User: The target is a DUF7480 domain-containing protein from Enterobacterales: MRPDETAYVSKKGEKICFTIPEAEDYQPVYIAINPRGRPPGEQTFTQYPPLRVDNGWLCIPPSFYPFPDSSSVPFIVETILHSSATNKPARTFVAGVGLSNGRVYAVPLTNKEITR
The starting minibinder, 75 residues long, is: DEESALETAVLILKRILRRYFSDAARITVEVERSGDDIDVTVNVEYEDKDGGSPEVDRELFQTAARLVIEELRRR

In silico complex, binder last:
Amino acid sequence: MRPDETAYVSKKGEKICFTIPEAEDYQPVYIAINPRGRPPGEQTFTQYPPLRVDNGWLCIPPSFYPFPDSSSVPFIVETILHSSATNKPARTFVAGVGLSNGRVYAVPLTNKEITR
Amino acid sequence: DEESALETAVLILKRILRRYFSDAARITVEVERSGDDIDVTVNVEYEDKDGGSPEVDRELFQTAARLVIEELRRR
């Protein structure tokens, strides 16, 4: 079982973006965005989201997910990236996103949120 | 390619299961093909080696696994 990777988060215009090192042709096939602590039955995810990794960045526009300007809890973003190249394994990224007054910052993940 | 798609589906299934079994120490997913049938076996372990209730876990599994398998077959 491959360990999860994590990503640096930043805001680019209205989008919240994550760095994907060695992105190559990897593209998202799954993304889940939920505030920490949301009950499992209320959590949401999207298979084959209309998102792209471009120049090493996976960016989430507000039209896909409108993050609030501020939140008392972080948002946990999980994505699975797939490459169509032969013998390349899927990659899983998990990031904690803190939001304060329209600014974003990285939040540490718990051992239940990321597999090492 | 189909091997890559299956691996991806297993990863997605593990992520869904982690949401329901957030306190588990380990979640193992095994997939076996038999002709057109896909059998999915899920085992949930806690640090004390207590498993979840098989009947409750099984019903939840089968629902989630069925949805993921259906999505995989459309790919």
């Amino acid at each position: 079982m491959r360990p999860d990777e994590t990503a640096y988060v930043s805001k680019k215009g209205e989008k919240i973006c994550f760095t994907i090192p060695e992105a190559e042709d990897y593209q998202p096939v799954y993304i889940a965005i939920n505030p920490r602590g949301r009950p499992p039955g209320e959590q949401t995810f999207t298979q084959y989201p209309p998102l792209r990794v471009d120049n090493g960045w996976l960016c989430i526009p507000p039209s896909f997910y409108p993050f609030p300007d501020s939140s008392s809890v972080p948002f946990i973003v999980e994505t699975i990236l797939h490459s169509s190249a032969t013998n390349k394994p899927a990659r899983t990224f998990v990031a904690g996103v803190g939001l304060s007054n329209g600014r974003v910052y990285a939040v540490p993940l718990t051992n239940k949120e990321i597999t090492r | 390619d189909e091997e890559s798609a299956l691996e991806t589906a297993v990863l997605i299934l593990k992520r869904i299961l982690r949401r329901y079994f957030s306190d588990a120490a380990r979640i193992t997913v095994e997939v076996e093909r038999s002709g057109d049938d896909i059998d999915v076996t899920v085992n949930v372990e806690y640090e004390d080696k207590d498993g979840g209730s098989p009947e409750v876990d099984r019903e939840l599994f089968q629902t989630a696994a069925r949805l993921v398998i259906e999505e995989l077959r459309r790919r």
What does the site look like?

Model: It spans target strand residues, including V29, Y30, E78, I80 and H82, and loops carrying Q43, F45, Y48 and the stretch from S83 to A90. Nothing here is measured in an assay: structures and effects on binding alike are model predictions.

User: The starting design is our first template. What does E to R at position 32 do?

Model: It is predicted to leave the stability of the complex about the same, so the template stays. With either charge at this position in the binder's first strand, there is no reliable placement on the target and hence no contact to interpret.

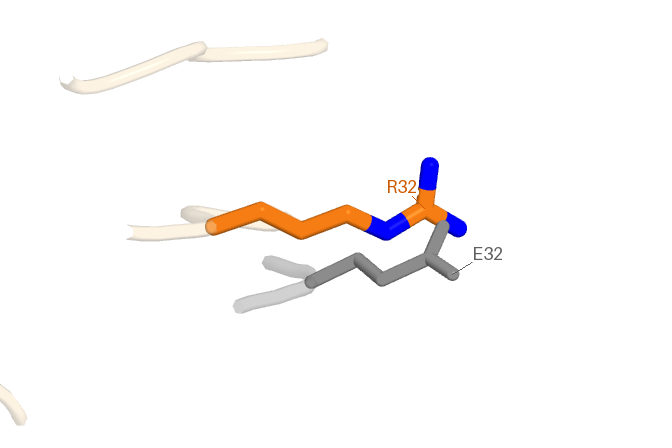
E to R at position 32, with no target residue near enough to draw; close-ups show the old side chain gray, the new one orange and target residues blue. Here and below, any dashes link polar atoms that lie close in one sampled model; the text follows the consensus of the predictions, so the two can differ.

User: And L to M at position 11?

Model: Predicted stability is essentially unchanged, and L11 stays. Exchanging one hydrophobic side chain for another in the first helix leaves the binder's placement uncertain.

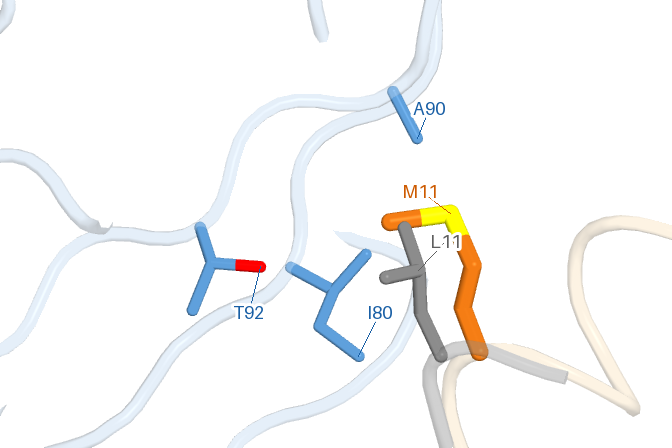
L to M at position 11, with target I80, A90 and T92.

User: What about R to F at position 19?

Model: This mutation is predicted to stabilize the complex, and the candidate becomes the template. The binder now takes a well-defined position, with F19 of its first helix against target Q43 and F45. An aromatic ring probably suits that surface better than a flexible, charged arginine.

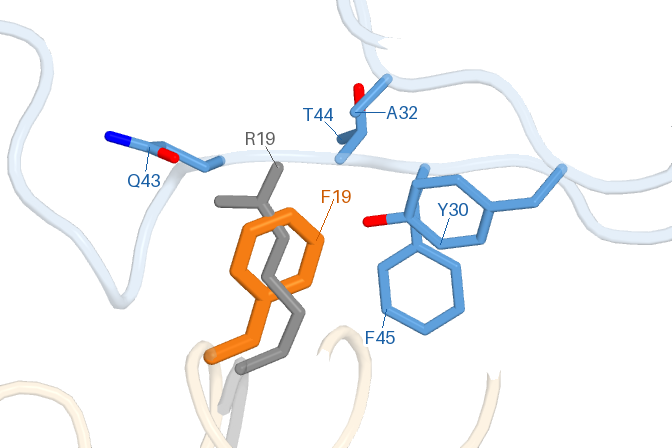
R to F at position 19, with the old binder laid onto the new pose near target Q43 and F45.

User: How about four together: E to D at position 7, K to R at position 14, R to K at position 15 and I to L at position 16?

Model: Together they are predicted to stabilize the complex, and all four enter the template. All lie in the first helix. D7 keeps the contact E7 has with target P89, adding a salt bridge to R2 and a hydrogen bond to the A90 backbone. R14 reaches target M1, whereas K14 has no steady partner.

K15, like R15, meets target Y30 and E78. It gives up a salt bridge to target D4 but also sheds a close approach to the positive R116. L16 touches target F45 and Q47, as I16 does. New contacts and less repulsion may both help, but no single mutation can take the credit.

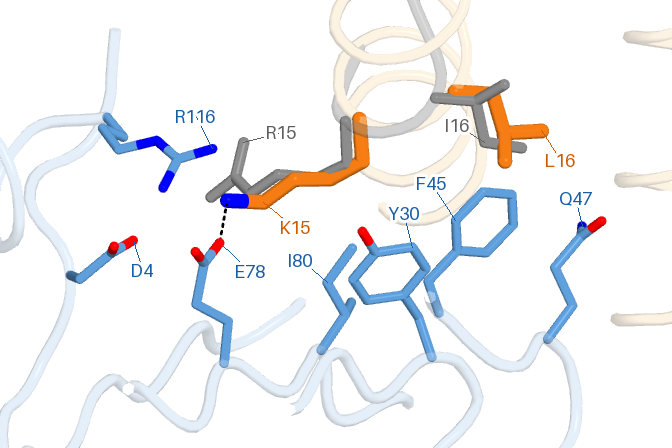
R to K at position 15 and I to L at position 16, with target D4, Y30, F45, Q47, E78 and R116.

User: What of D to Y at position 7, L to Y at position 11, R to P at position 14 and L to A at position 72?

Model: This set is predicted to destabilize the complex severely and is dropped. The candidate has no reliable placement. In the template, D7 pairs with target R2, L11 rests on target I80, A90 and T92, R14 touches target M1, and L72 of the second helix covers target V29 and H82. Proline may disrupt the helix, the tyrosines may crowd the interface and alanine may leave a gap, but these effects cannot be separated.

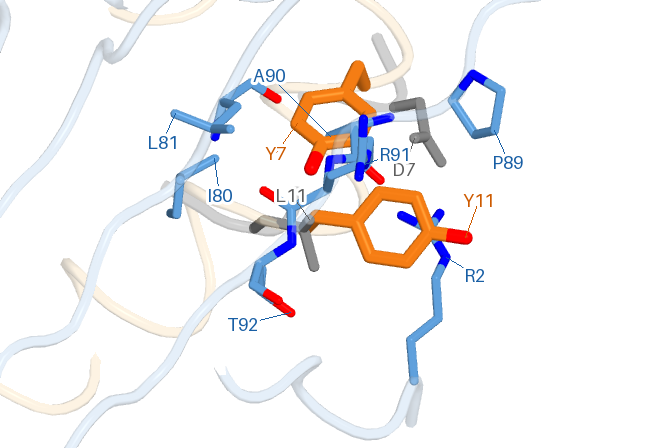
D to Y at position 7 and L to Y at position 11, laid onto the template's pose near target R2, I80, P89 and A90.

User: What happens with F to R at position 19?

Model: The reversal is predicted to destabilize the complex greatly, so F19 stays. Without the ring against target Q43 and F45, the binder's position becomes uncertain again, suggesting that this contact is an anchor.

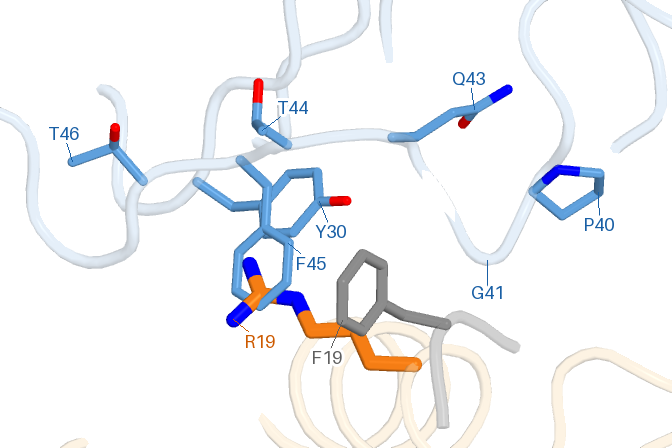
F to R at position 19, laid onto the template's pose near target Q43 and F45.

User: And S to Y at position 4?

Model: A large destabilization is predicted, and the template keeps serine. Early in the first helix, S4 hydrogen-bonds to the backbone of target A85 and K88. Tyrosine instead lies against target T86 through P89. Binder R18 gains a salt bridge to target E78, but D1 loses its backbone bond to target S84, and D7 loses target R2 and P89. The ring seems too large for a close fit to this loop.

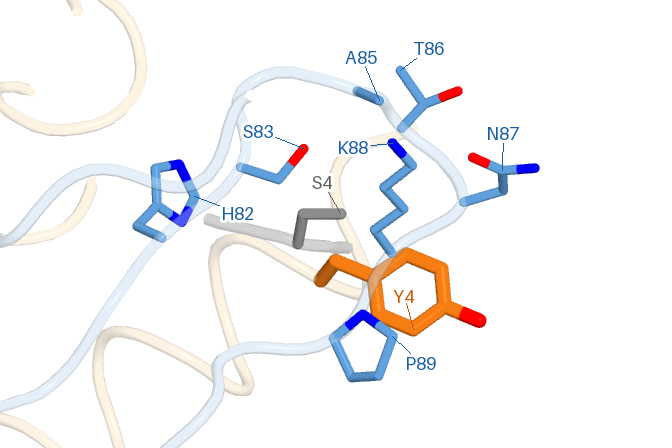
S to Y at position 4, with target A85 through P89.

User: How does F to S at position 19 fare?

Model: It is predicted to destabilize the complex sharply and is not kept. The binder has no dependable placement. Since small, neutral serine also fails, the likely problem is losing the ring's packing on target Q43 and F45, beyond any cost of arginine's charge.

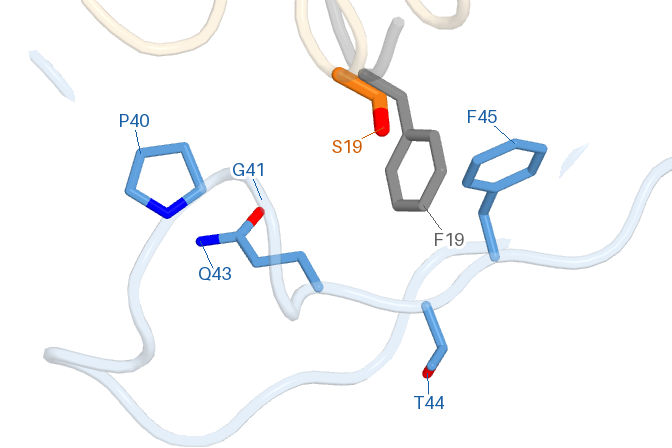
F to S at position 19, with target P40, Q43 and F45.

User: What about I to V at position 12?

Model: Valine is predicted to destabilize the complex, so I12 remains. Isoleucine reaches from the first helix to target V29. Valine, one carbon smaller, touches target I80 instead, and binder T8 loses target A90. The extra carbon probably fills this hydrophobic patch better.

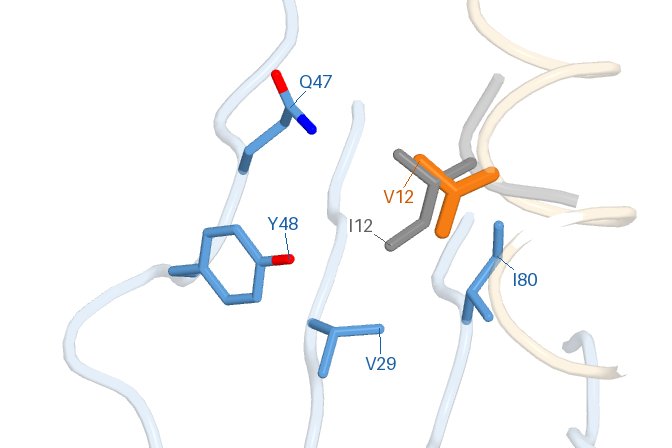
I to V at position 12, with target V29 and I80.

User: And T to Y at position 8?

Model: The complex is predicted to be strongly destabilized, and the template stands. T8, in the first helix, hydrogen-bonds to target H82 and nestles against H82 and A90. With tyrosine the placement is unresolved, perhaps because the ring does not fit.

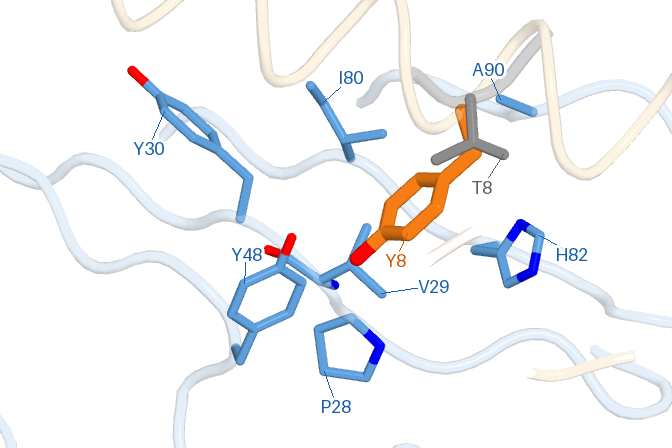
T to Y at position 8, laid onto the template's pose near target V29, I80, H82 and A90.

User: What does T to I at position 8 do?

Model: It too is predicted to destabilize the complex greatly, leaving no reliable placement, so T8 stays. Isoleucine is branched like threonine but somewhat larger and lacks the hydroxyl. Both results suggest that target H82 favors a compact hydrogen-bonding partner.

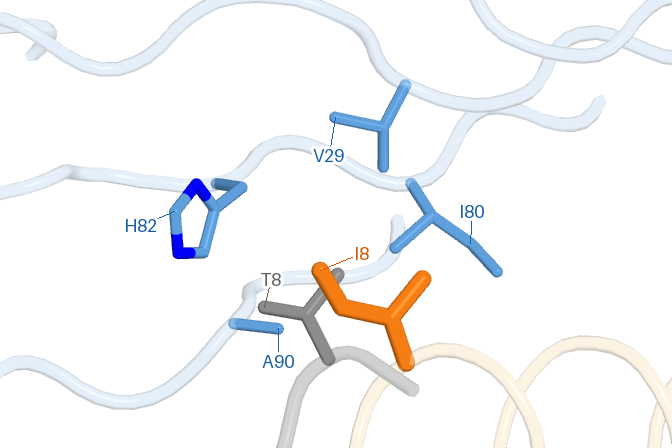
T to I at position 8, with target V29, I80, H82 and A90.

User: How about E to L at position 71?

Model: The prediction is a large destabilization, and the candidate is set aside. E71, in the second helix, lies against target Y48. Leucine instead takes target V29 and H82, which binder L72 loses, while binder E70 moves onto Y48. This suggests a shifted helix. In the first helix, I12 gains target I80 and K15 a salt bridge to target D4, but D7 loses target P89.

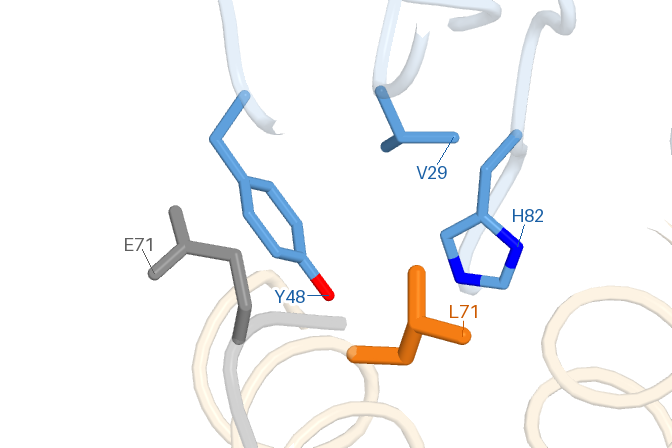
E to L at position 71, with the old binder laid onto the new pose near target V29, Y48 and H82.

User: And V to I at position 68?

Model: This is predicted to stabilize the complex, and I68 joins the template. Either residue in the second helix only grazes target Q47 and Y48, and binder T8 loses its contact with target A90. The contacts do not explain the gain.

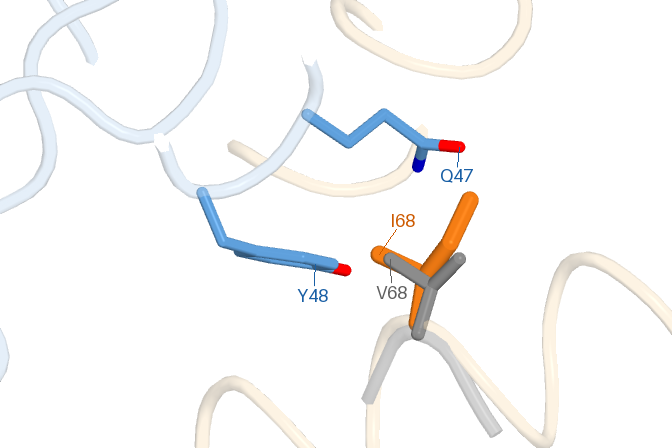
V to I at position 68, with target Q47 and Y48.

User: What about D to S at position 1?

Model: Serine is predicted to stabilize the complex and is carried forward. At the binder's tip, both residues touch target T86 and form a backbone-to-backbone hydrogen bond with S84. Binder S4, however, switches from the backbone of target A85 and K88 to that of S83. A smaller, neutral side chain may let this end settle better against the loop.

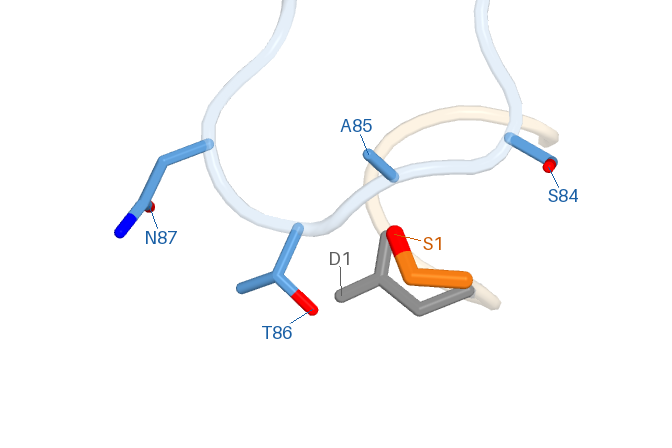
D to S at position 1, with target S84 through N87.

User: On this template, what does F to R at position 19 do?

Model: Once more it is predicted to destabilize the complex severely, and F19 stays. The binder loses its defined position, so the intervening gains apparently cannot replace the ring on target Q43 and F45.

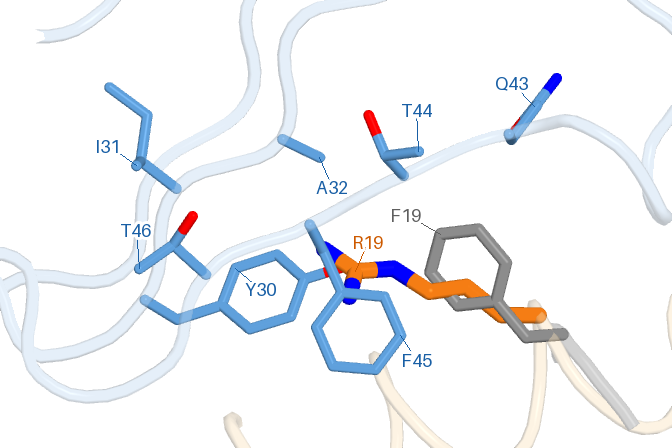
F to R at position 19, laid onto the template's pose near target Y30, Q43 and F45.

User: And S to M at position 4?

Model: Methionine is predicted to destabilize the complex and is not adopted. It trades the hydrogen bond to the target's S83 backbone for packing against N87, K88 and P89, while binder T8 regains target A90. The added packing seems not to repay the lost bond.

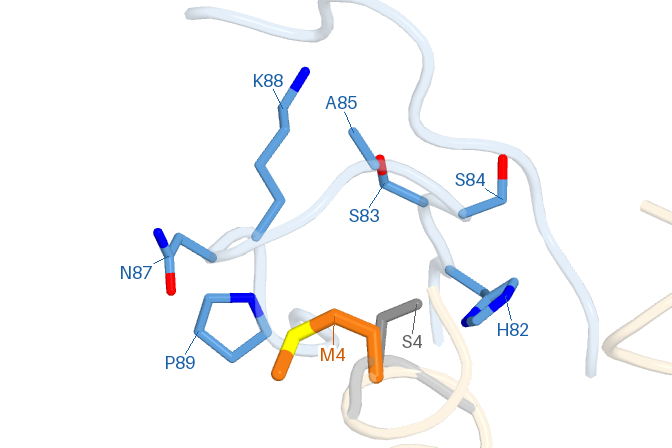
S to M at position 4, with target S83, N87, K88 and P89.

User: How does R to Q at position 58 fare?

Model: The complex is predicted to be about as stable as before, so R58 stays. Neither residue at this second-helix position has a steady target partner. Elsewhere, binder T8 gains target A90 and L16 gains target Q47, while D7 loses target P89 and A90 and L11 loses target I80.

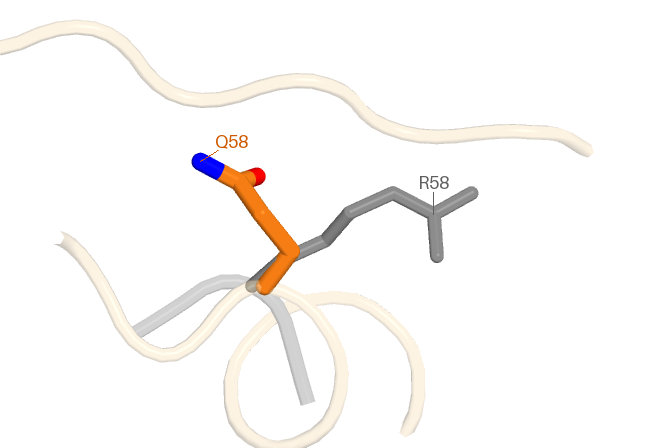
R to Q at position 58, with no target residue near enough to draw.

User: What about S to K at position 4?

Model: Lysine is predicted to destabilize the complex greatly, and serine is retained. It touches target N87 and K88 in place of the hydrogen bond to S83. Binder S1 also loses its bond to target S84, D7 loses target P89, and K15 loses target I80. As with tyrosine and methionine, a large side chain appears to spoil the fit to the loop.

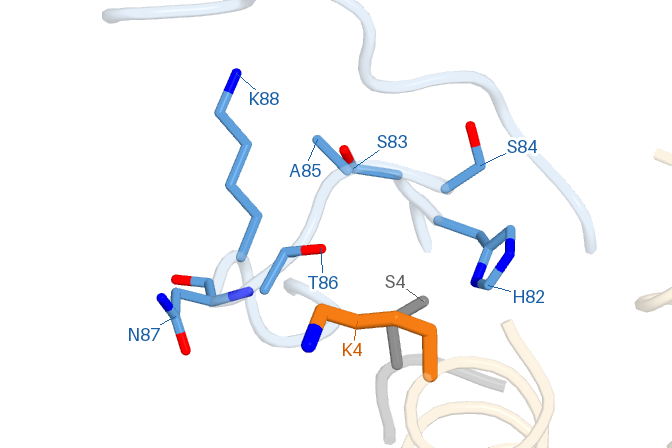
S to K at position 4, with target S83, S84, N87 and K88.

User: Which design comes out best overall?

Model: The template carrying S1, D7, R14, K15, L16, F19 and I68, which is predicted to form a far more stable complex than the starting design: SEESALDTAVLILRKLLRFYFSDAARITVEVERSGDDIDVTVNVEYEDKDGGSPEVDRELFQTAARLIIEELRRR

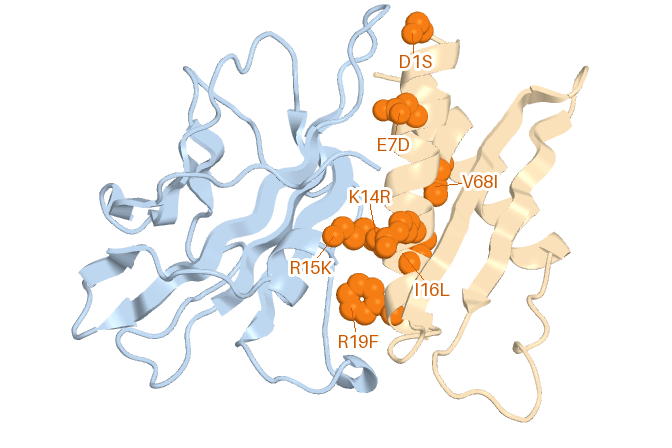
The final complex, with the target pale blue, the binder pale orange and side chains that differ from the start as orange spheres.

User: So what does this target want from a binder?

Model: The predictions favor an aromatic anchor, phenylalanine at binder position 19, against target Q43 and F45. They also favor small hydroxyl-bearing residues: serine at 4 for the target backbone around S83, threonine at 8 for target H82, and serine over aspartate at 1. Hydrophobic L11, I12 and L72 cover the target's V29, I80, H82 and A90, and isoleucine is preferred to valine at both 12 and 68.

Around that core, E71 rests on target Y48. D7 bonds to the target's A90 backbone, R14 meets target M1, K15 pairs with target E78 and L16 touches target F45, though these four are supported only as a group. The predictions argue against arginine or serine at 19, large side chains at 4, tyrosine or isoleucine at 8, and leucine at 71.